# Designing a minibinder for methyltransferase type 11

The target is methyltransferase type 11 from Actinomycetes.

Target sequence: MSTTSVLTGARMRWALAAGAAAAAGYWWFGDKAPYPYAQCRLLDLPLPFLTSDRLDTVLEPRRGERILEVGPGTGLQSLHIAPQLGPQGRLDVLDVQSEMLDHVMRRAAEQELDNVFPTRSDARELPFEDGTFDAMYLVTALGEIPEPERVLSEAARVLAPGGRLVVGEFFDRHWIPFGRLHRLADSSGLHLQTRSGSTLAYLARFSPCAAGPGSAEPSLVGV

Starting binder sequence: PDLVKYFFEDFEASAEKLDALLAELAAEGITLTEEEIDEKALVAGNMFRDAMQKFVEENGNAPDFEEKFYKMKEESLAEIEAAPYA

The two are predicted to dock like this:
């Protein structure tokens, strides 16, 4: 084994350990503080890499589209995406917890957004017809759902043939590593188009259509 | 409040270091598979989650918890950096 290979292995162990320690600290001090650091407040804080501007770049929302958000949290992304769809577009927000949906809808009403629609349901069995959505996204949500492969299968079903799925994940106690997401998506009929970010925090875009004319082979930039 | 910002920025720095190391490996002709990267990340995450849980059980109500956490983190990383490759 070469000296270079051995030294690089130790540096990689160090970098991964540093990332794990940082994520643990972020979760512990953000989640376990006596008061104002409840889960909802963490969802309003800027996440590493997973910003609204970067979601715009990967998701590419367009006026008139119908988009599904799963696990909207406090509505940070919901309130950013919905205005971009315009009065003839629509954002459906889905969660199993009516409390989260009520919070999102209250914030949407405060901003006079009338194109946000709540659905209380399990994402593993979406209450929508095949081909309903132009896009679907989950940011820091897929890792919270048991059996993520069922969510991905449902995503493939409810997306229109030219549609897209975007998944954003951040290295925390519930995240899905990219390699696992890629394998699960592929086996669910979702084909990687692009990935951006880092090993520890990424946004990945998939298509329900197999690669064909007009599809670009995704680049693994930043890995 | 300040701790949340600190660990947010610390995470970003760690992610940049990891990606720089992966790029150095690739430039030397060494490319880890997605599965190899996932495995290493999960092992590291589990190790620090377990260590953090124990640390919190022992120190969680201490008035100097924050200082103790920084010290434990720095000492753990120094030990990893100094560890032999045997």
């Amino acid at each position: 084994m070469s000296t270079t290979s051995v030294l690089t292995g130790a540096r990689m162990r160090w970098a991964l350990a540093a990332g794990a320690a940082a994520a643990a600290g972020y979760w512990w001090f953000g989640d376990k503080a006596p008061y104002p650091y409840a889960q909802c407040r963490l969802l309003d804080l800027p996440l590493p890499f997973l910003t609204s501007d970067r979601l715009d770049t990967v998701l590419e929302p367009r006026r008139g589209e119908r988009i599904l958000e799963v696990g909207p949290g406090t509505g940070l992304q919901s309130l950013h995406i919905a205005p971009q769809l315009g009065p003839q577009g629509r954002l459906d927000v889905l969660d199993v917890q009516s409390e989260m949906l009520d919070h999102v809808m209250r914030r949407a009403a405060e901003q006079e957004l009338d194109n946000v629609f709540p659905t209380r349901s399990d994402a593993r069995e979406l209450p929508f017809e095949d081909g309903t959505f132009d896009a679907m996204y989950l940011v820091t949500a897929l890792g919270e759902i048991p059996e993520p492969e069922r969510v991905l299968s449902e995503a493939a079903r409810v997306l229109a043939p030219g549609g897209r799925l975007v998944v954003g994940e951040f290295f925390d106690r519930h995240w899905i590593p990219f390699g696992r997401l890629h394998r699960l998506a592929d086996s669910s009929g979702l084909h990687l188009q692009t990935r951006s970010g880092s090993t520890l925090a990424y946004l990945a875009r998939f298509s329900p259509c197999a690669a064909g004319p007009g599809s670009a082979e995704p680049s693994l930039v930043g890995v | 409040p300040d701790l949340v910002k600190y660990f947010f920025e610390d995470f970003e720095a760690s992610a940049e270091k990891l990606d720089a190391l992966l790029a150095e490996l690739a430039a030397e002709g060494i490319t880890l598979t997605e599965e190899e990267i996932d495995e290493k990340a999960l092992v590291a995450g589990n190790m620090f989650r377990d260590a953090m849980q124990k640390f919190v059980e022992e120190n969680g109500n201490a008035p100097d918890f924050e200082e103790k956490f920084y010290k434990m983190k720095e000492e753990s990383l120094a030990e990893i950096e100094a560890a032999p490759y045997a």

Every structure and binding outcome here is predicted from modelled complexes, not measured.

## Binder positions across the three helices

Problem: Does changing the binder's leucine 42 to glutamate loosen its hold on the target?

Solution: No, the predicted hold is about the same. The mutation replaces a hydrophobic side chain in helix 2 with a negatively charged one. Neither version settles into a reliable position on the target, so there are no contacts to compare. The starting design remains the reference, meaning the best design so far, from which the next candidate is made.

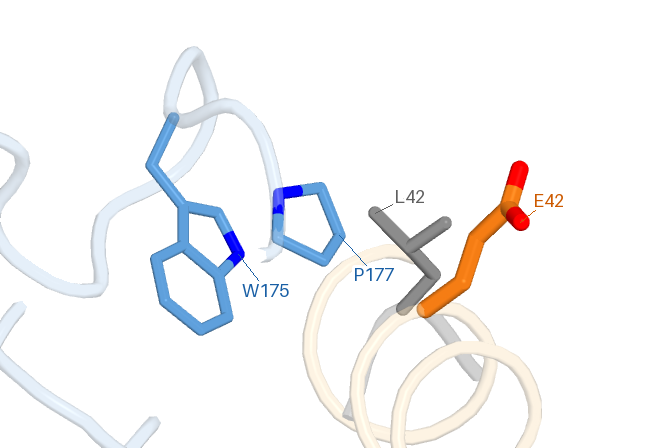
Leucine 42 (gray) to glutamate (orange), with the target's Trp175 and Pro177 in blue. Only one of the repeated predictions is pictured each time, with dashes for its possible hydrogen bonds; the discussion ignores those that don't recur across predictions.

Problem: How would phenylalanine 7 to tyrosine, together with isoleucine 80 to leucine, change the interaction?

Solution: It is predicted to stay much as it is. Both mutations are conservative, adding a hydroxyl to a ring in helix 1 and moving a side-chain branch in helix 3. The binder still has no dependable placement, and neither mutation is kept.

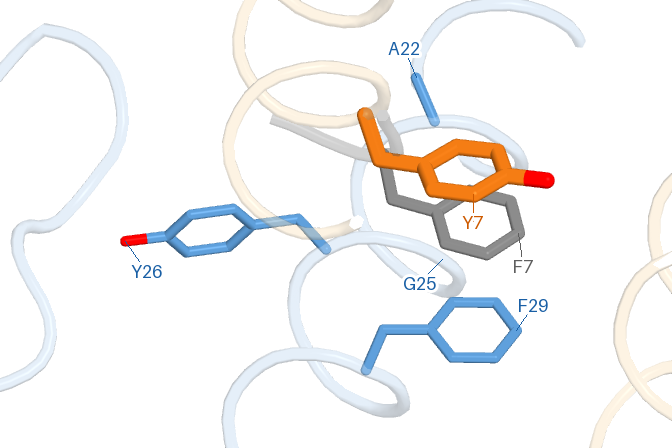
Phenylalanine 7 to tyrosine, with the target's Ala22, Gly25, Tyr26 and Phe29.

Problem: Where does a candidate with leucine 42 to glutamate and proline 84 to threonine land relative to the reference?

Solution: Far above it in predicted binding. The binder now takes a well-defined position, with its Thr84 against the target's Ala10, while its Glu42 makes no lasting contact.

Glu42 alone makes little difference, so the change at 84 matters here, though it may need Glu42 alongside it. Proline lacks the backbone NH that helices use for hydrogen bonding, and threonine may let the end of helix 3 sit more comfortably. This candidate becomes the reference, with both mutations carried forward.

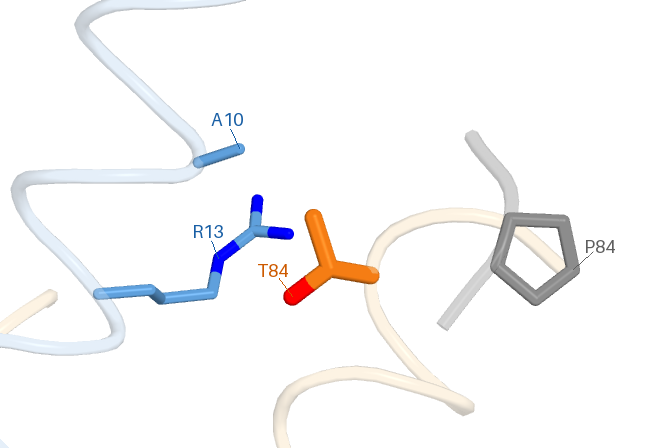
Proline 84 to threonine near the target's Ala10 and Arg13, with the old binder overlaid on the new pose.

## Where helices 1 and 3 meet the target

Problem: Is the interaction likely to be reinforced by valine 4 to phenylalanine?

Solution: No, it is predicted to be badly undermined. In the reference, the binder's Val4 nestles against the target's Tyr26, Phe29 and Leu45. With phenylalanine, the binder can no longer be placed reliably. A ring suits those hydrophobic neighbours chemically, so the likely trouble is its size. Val4 stays.

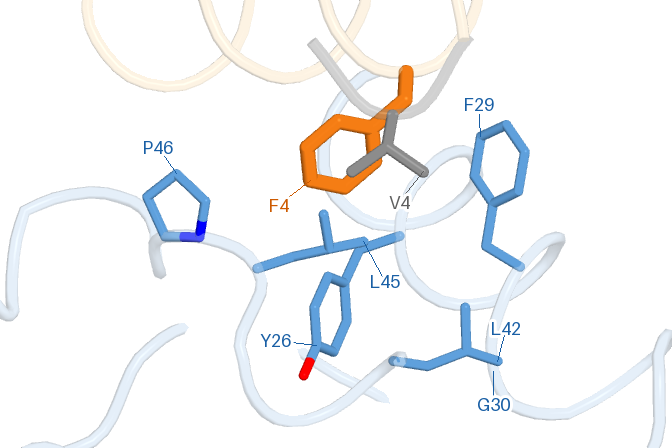
Valine 4 to phenylalanine, with target residues including Tyr26, Phe29 and Leu45.

Problem: Would you expect phenylalanine 11 to tryptophan, plus phenylalanine 65 to lysine, to destabilise the complex?

Solution: Yes, the modelled complex is greatly destabilised. The binder's Phe11 normally lies in a broad nonpolar patch formed by the target's Gly19, Ala22, Ala23, Pro48, Phe49, Phe170, Phe171, Leu200 and Ala201. On helix 3, the binder's Phe65 meets the target's Trp28 and Phe29.

The candidate has no well-defined binding position. Tryptophan may crowd the first site, and lysine replaces a ring with a flexible, charged chain at the second. Either could be responsible, and both are dropped.

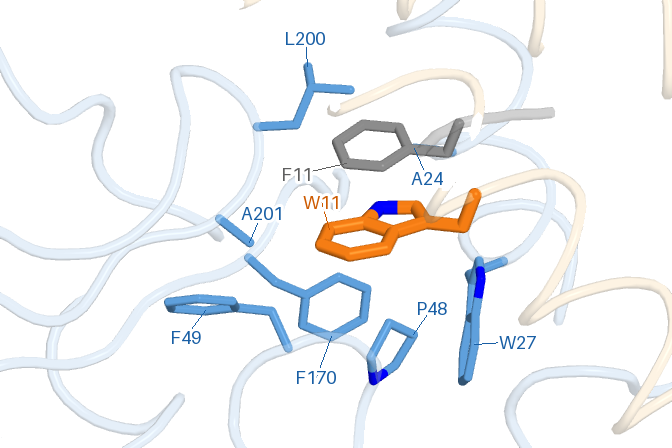
Phenylalanine 11 to tryptophan, with target residues including Pro48, Phe49, Phe170 and Leu200.

Problem: Does phenylalanine 65 to valine, on its own, reduce how well the binder holds on?

Solution: Yes, the predicted hold is sharply reduced. Where the binder's Phe65 rests on the target's Trp28 and Phe29, the valine version finds no reliable placement. Valine is hydrophobic but short, and less comfortable in a helix. This arrangement seems to need the reach or flat face of the ring, so Phe65 stays.

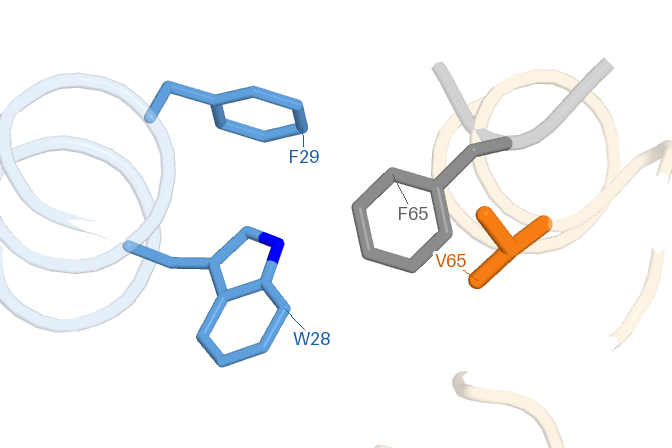
Phenylalanine 65 to valine, overlaid on the earlier pose beside the target's Trp28 and Phe29.

Problem: How would lysine 17 to glycine and lysine 73 to tyrosine change the interaction?

Solution: They are predicted to weaken it greatly. The binder's Lys17 touches the target's Ala15, and its Lys73 touches the target's Ala21, a reminder that lysine's long carbon chain can serve as a packing surface. After the mutations, the binder's position is uncertain. Glycine removes a side chain and may loosen helix 1, while tyrosine may be too bulky, but their effects cannot be separated. Both lysines stay.

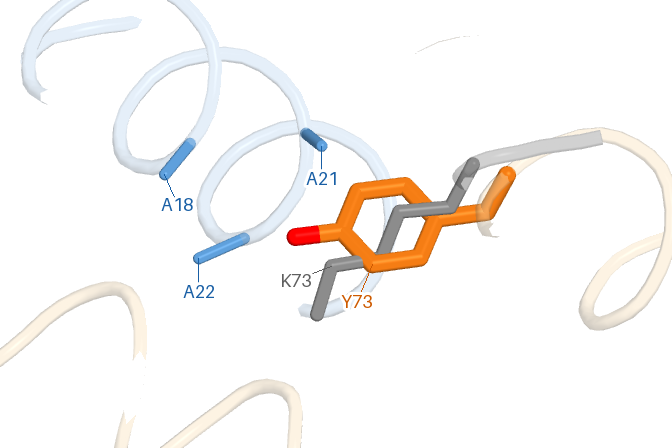
Lysine 73 to tyrosine, overlaid on the earlier pose with the target's Ala18, Ala21 and Ala22.

Problem: Where does phenylalanine 11 to valine land relative to the reference?

Solution: Far below it, by prediction. The binder loses the defined position in which its Phe11 reaches the target's Phe49, Phe170, Phe171 and their neighbours. A small, branched side chain probably cannot span that patch, even though it is nonpolar. The reference is unchanged.

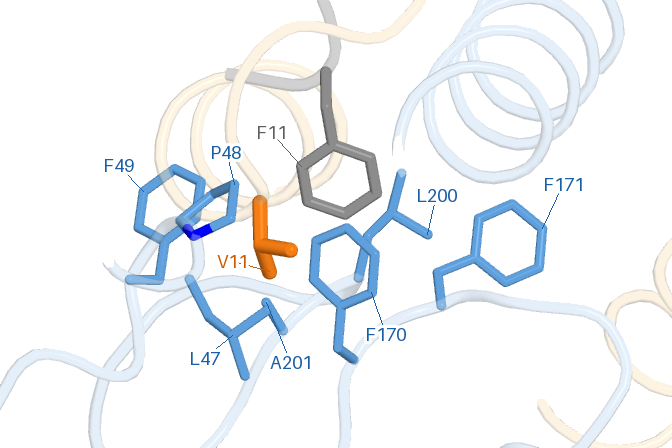
Phenylalanine 11 to valine, overlaid on the earlier pose with target residues including Phe49, Phe170 and Phe171.

Problem: Is phenylalanine 11 to serine likely to reinforce the interaction?

Solution: No, computed binding is severely undermined, and again no clear arrangement emerges. Small, polar serine has little to offer the hydrophobic target residues around the binder's Phe11. Taken with valine, it suggests that this site needs a sizeable nonpolar surface. Phe11 stays.

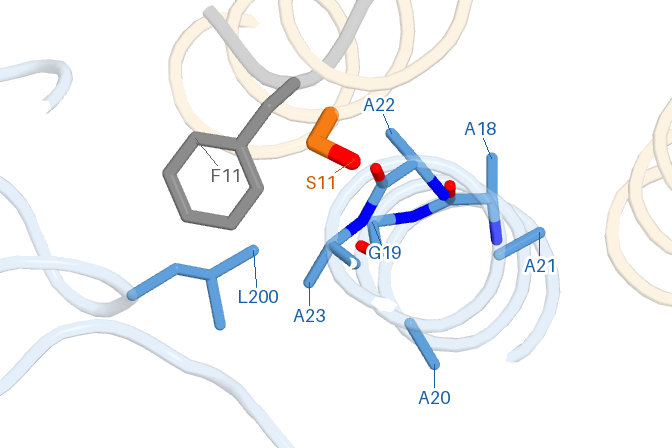
Phenylalanine 11 to serine, overlaid on the earlier pose with target residues including Gly19, Ala22, Ala23 and Leu200.

Problem: Would you expect leucine 3 to isoleucine and leucine 77 to lysine to destabilise the complex?

Solution: Yes, the complex is predicted to be less stable. In the reference, the binder's Leu3 leans on the target's Phe29, and its Leu77 on the target's Trp14, Ala17 and Ala18. The candidate docks differently, with neither new side chain in consistent contact. A charge at 77 is plausibly a poor match for that nonpolar surface, though the altered shape at 3 may also contribute. Neither mutation is kept.

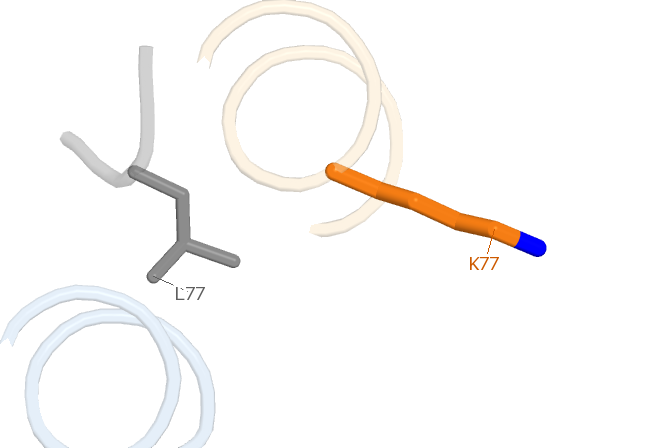
Leucine 77 to lysine, with the old binder overlaid on the new pose and no target residue near enough to draw.

## Polar side chains at the interface

Problem: Do aspartate 19 to glutamine and threonine 84 to tryptophan reduce the binder's hold?

Solution: Yes, the modelled hold is much weaker. The binder's Asp19 sits against the target's Ser198 and hydrogen bonds to both the backbone and side chain of the target's Thr199. The binder's Thr84 touches the target's Ala10.

With both replaced, the binder cannot be placed with confidence. Glutamine is longer than aspartate and uncharged, and tryptophan is far larger than threonine, so either might spoil the fit. Both are discarded.

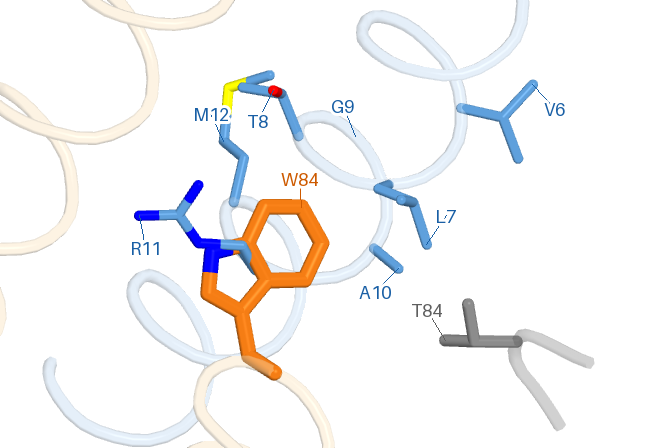
Threonine 84 to tryptophan, overlaid on the earlier pose with the target's Val6 through Met12.

Problem: How would arginine 49 to glutamine change the interaction?

Solution: It is predicted to strengthen it. This helix 2 position contacts the target's Arg173 both before and after the mutation. The likely benefit is electrostatic: two arginines put positive charges close together, whereas neutral glutamine keeps the contact without the repulsion. Gln49 joins the reference.

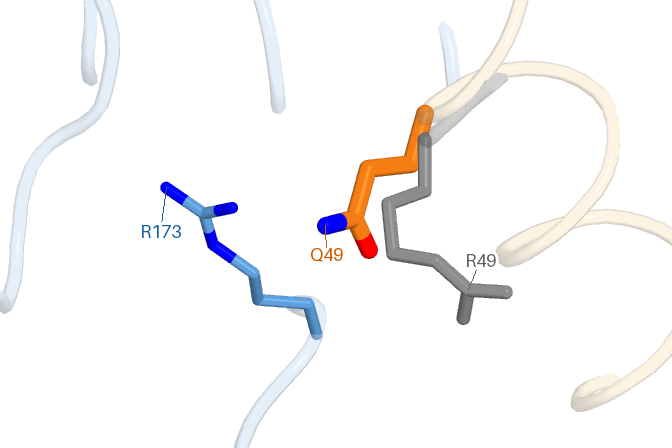
Arginine 49 to glutamine, beside the target's Arg173.

Problem: Where does aspartate 19 to glutamate land relative to this reference?

Solution: Far below it in predicted binding. Glutamate keeps the negative charge and adds just one methylene group, yet the binder no longer has a settled position. The hydrogen bonds from its Asp19 to the target's Thr199 probably depend on exact reach. That would also fit the earlier result with the similarly long glutamine, although that candidate has a second mutation. Asp19 stays.

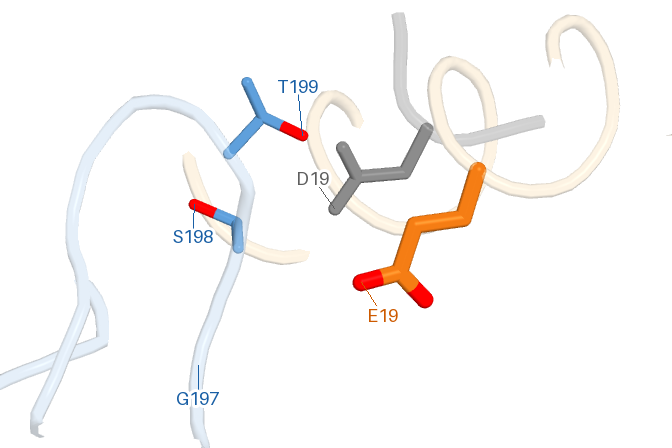
Aspartate 19 to glutamate, overlaid on the earlier pose with the target's Gly197, Ser198 and Thr199.

## Around the aromatic face of helix 1

Problem: Is the interaction likely to be reinforced by aspartate 10 to leucine?

Solution: Yes, it is predicted to be strongly reinforced. The binder's Asp10 touches the target's Ala22, whereas Leu10 has no persistent partner, so its own contacts do not explain the gain.

The binder does shift, however. Its Phe7 leaves the target's Gly25 and meets the target's Phe170. Its Ala41 now rests on the target's Trp175, and its Glu42 forms a hydrogen bond to that same tryptophan. Meanwhile, the binder's Leu3 and Val4 let go of the target's Phe29 and Tyr26, respectively. Removing a charge near a nonpolar surface, or steadying helix 1 with leucine, may favor this arrangement. Leu10 is carried into the new reference.

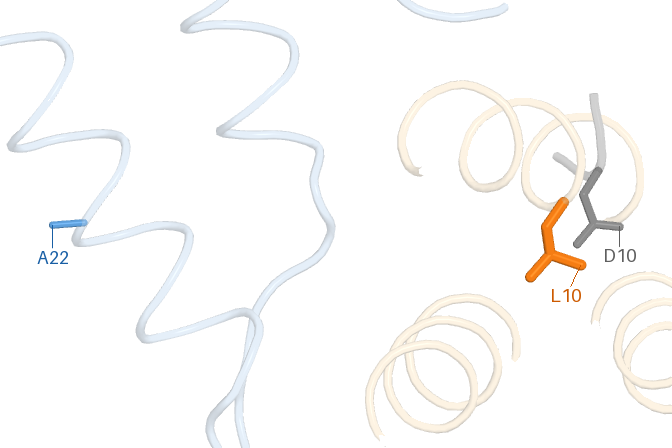
Aspartate 10 to leucine, with the target's Ala22.

Problem: Would you expect phenylalanine 8 to isoleucine and valine 56 to isoleucine to destabilise the complex?

Solution: Yes, predicted stability falls. The binder's Phe8 covers the target's Cys40, Leu47 and Pro48, but Ile8 reaches only Pro48. Binder position 56 has no regular contact in either form, and a new contact between the binder's Gln53 and the target's Phe29 does not make up the difference. Lost packing at 8 is a plausible cause, though neither mutation is tested alone. Both are dropped.

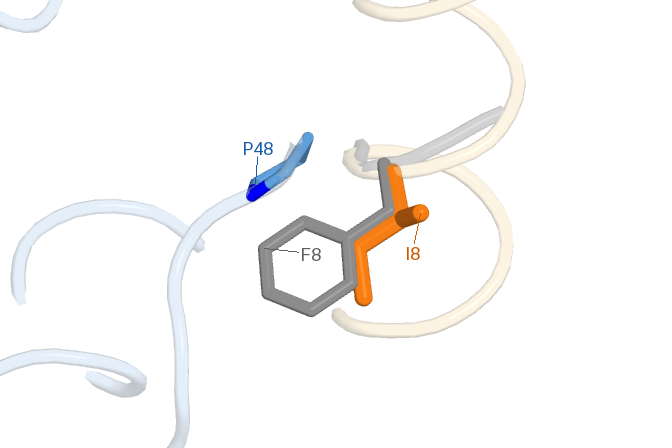
Phenylalanine 8 to isoleucine beside the target's Pro48, with the old binder overlaid on the new pose.

## The whole interface

The best design combines leucine 42 to glutamate, proline 84 to threonine, arginine 49 to glutamine and aspartate 10 to leucine. It has a confidently modelled interface and is predicted to bind far better than the starting design.

Final binder sequence: PDLVKYFFELFEASAEKLDALLAELAAEGITLTEEEIDEKAEVAGNMFQDAMQKFVEENGNAPDFEEKFYKMKEESLAEIEAATYA

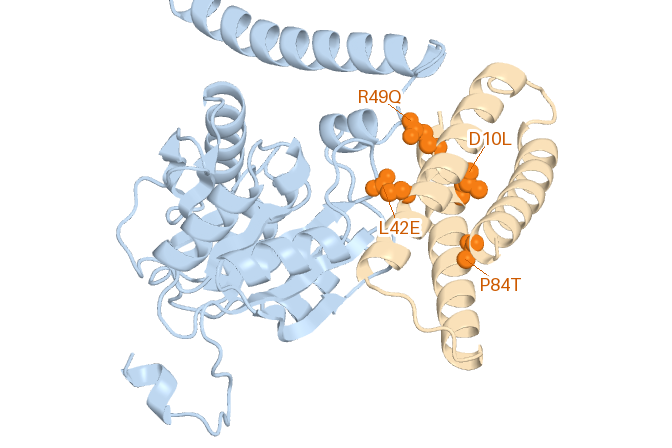
The final complex, with the target in pale blue, the binder in pale orange and side chains that differ from the start as orange spheres.

The predictions favor a hydrophobic face on helix 1, centred on phenylalanine at 11 against the target's Pro48, Phe49, Phe170, Phe171, Leu200 and Ala201. Nearby, the binder's Phe7 meets the target's Pro36 and Phe170, its Phe8 meets the target's Cys40, Leu47 and Pro48, and its compact Val4 fits against the target's Cys40 and Leu45. The binder's Ala15, Leu18 and Leu22 extend this face along the target's Thr199 and Leu200, where a short aspartate at binder position 19 supplies hydrogen bonds.

On helix 2, the favored design uses acidic side chains as hydrogen bond acceptors: Glu34 to the target's His182, Asp38 to the backbone of the target's Gly179 and Arg180, and Glu42 to the target's Trp175, with the binder's small Ala41 alongside. Of these positions, only 42 is varied. The predictions also favor leucine at 10, glutamine at 49, phenylalanine at 65 and threonine at 84, although none is a steady contact in the final complex.

They disfavor shrinking the binder's rings at 11 and 65, and possibly at 8, as well as putting a bulky ring at 4, lengthening the side chain at 19, or placing a positive charge beside the target's Arg173. On this target, the models reward side chains that match each site in size as well as in chemistry.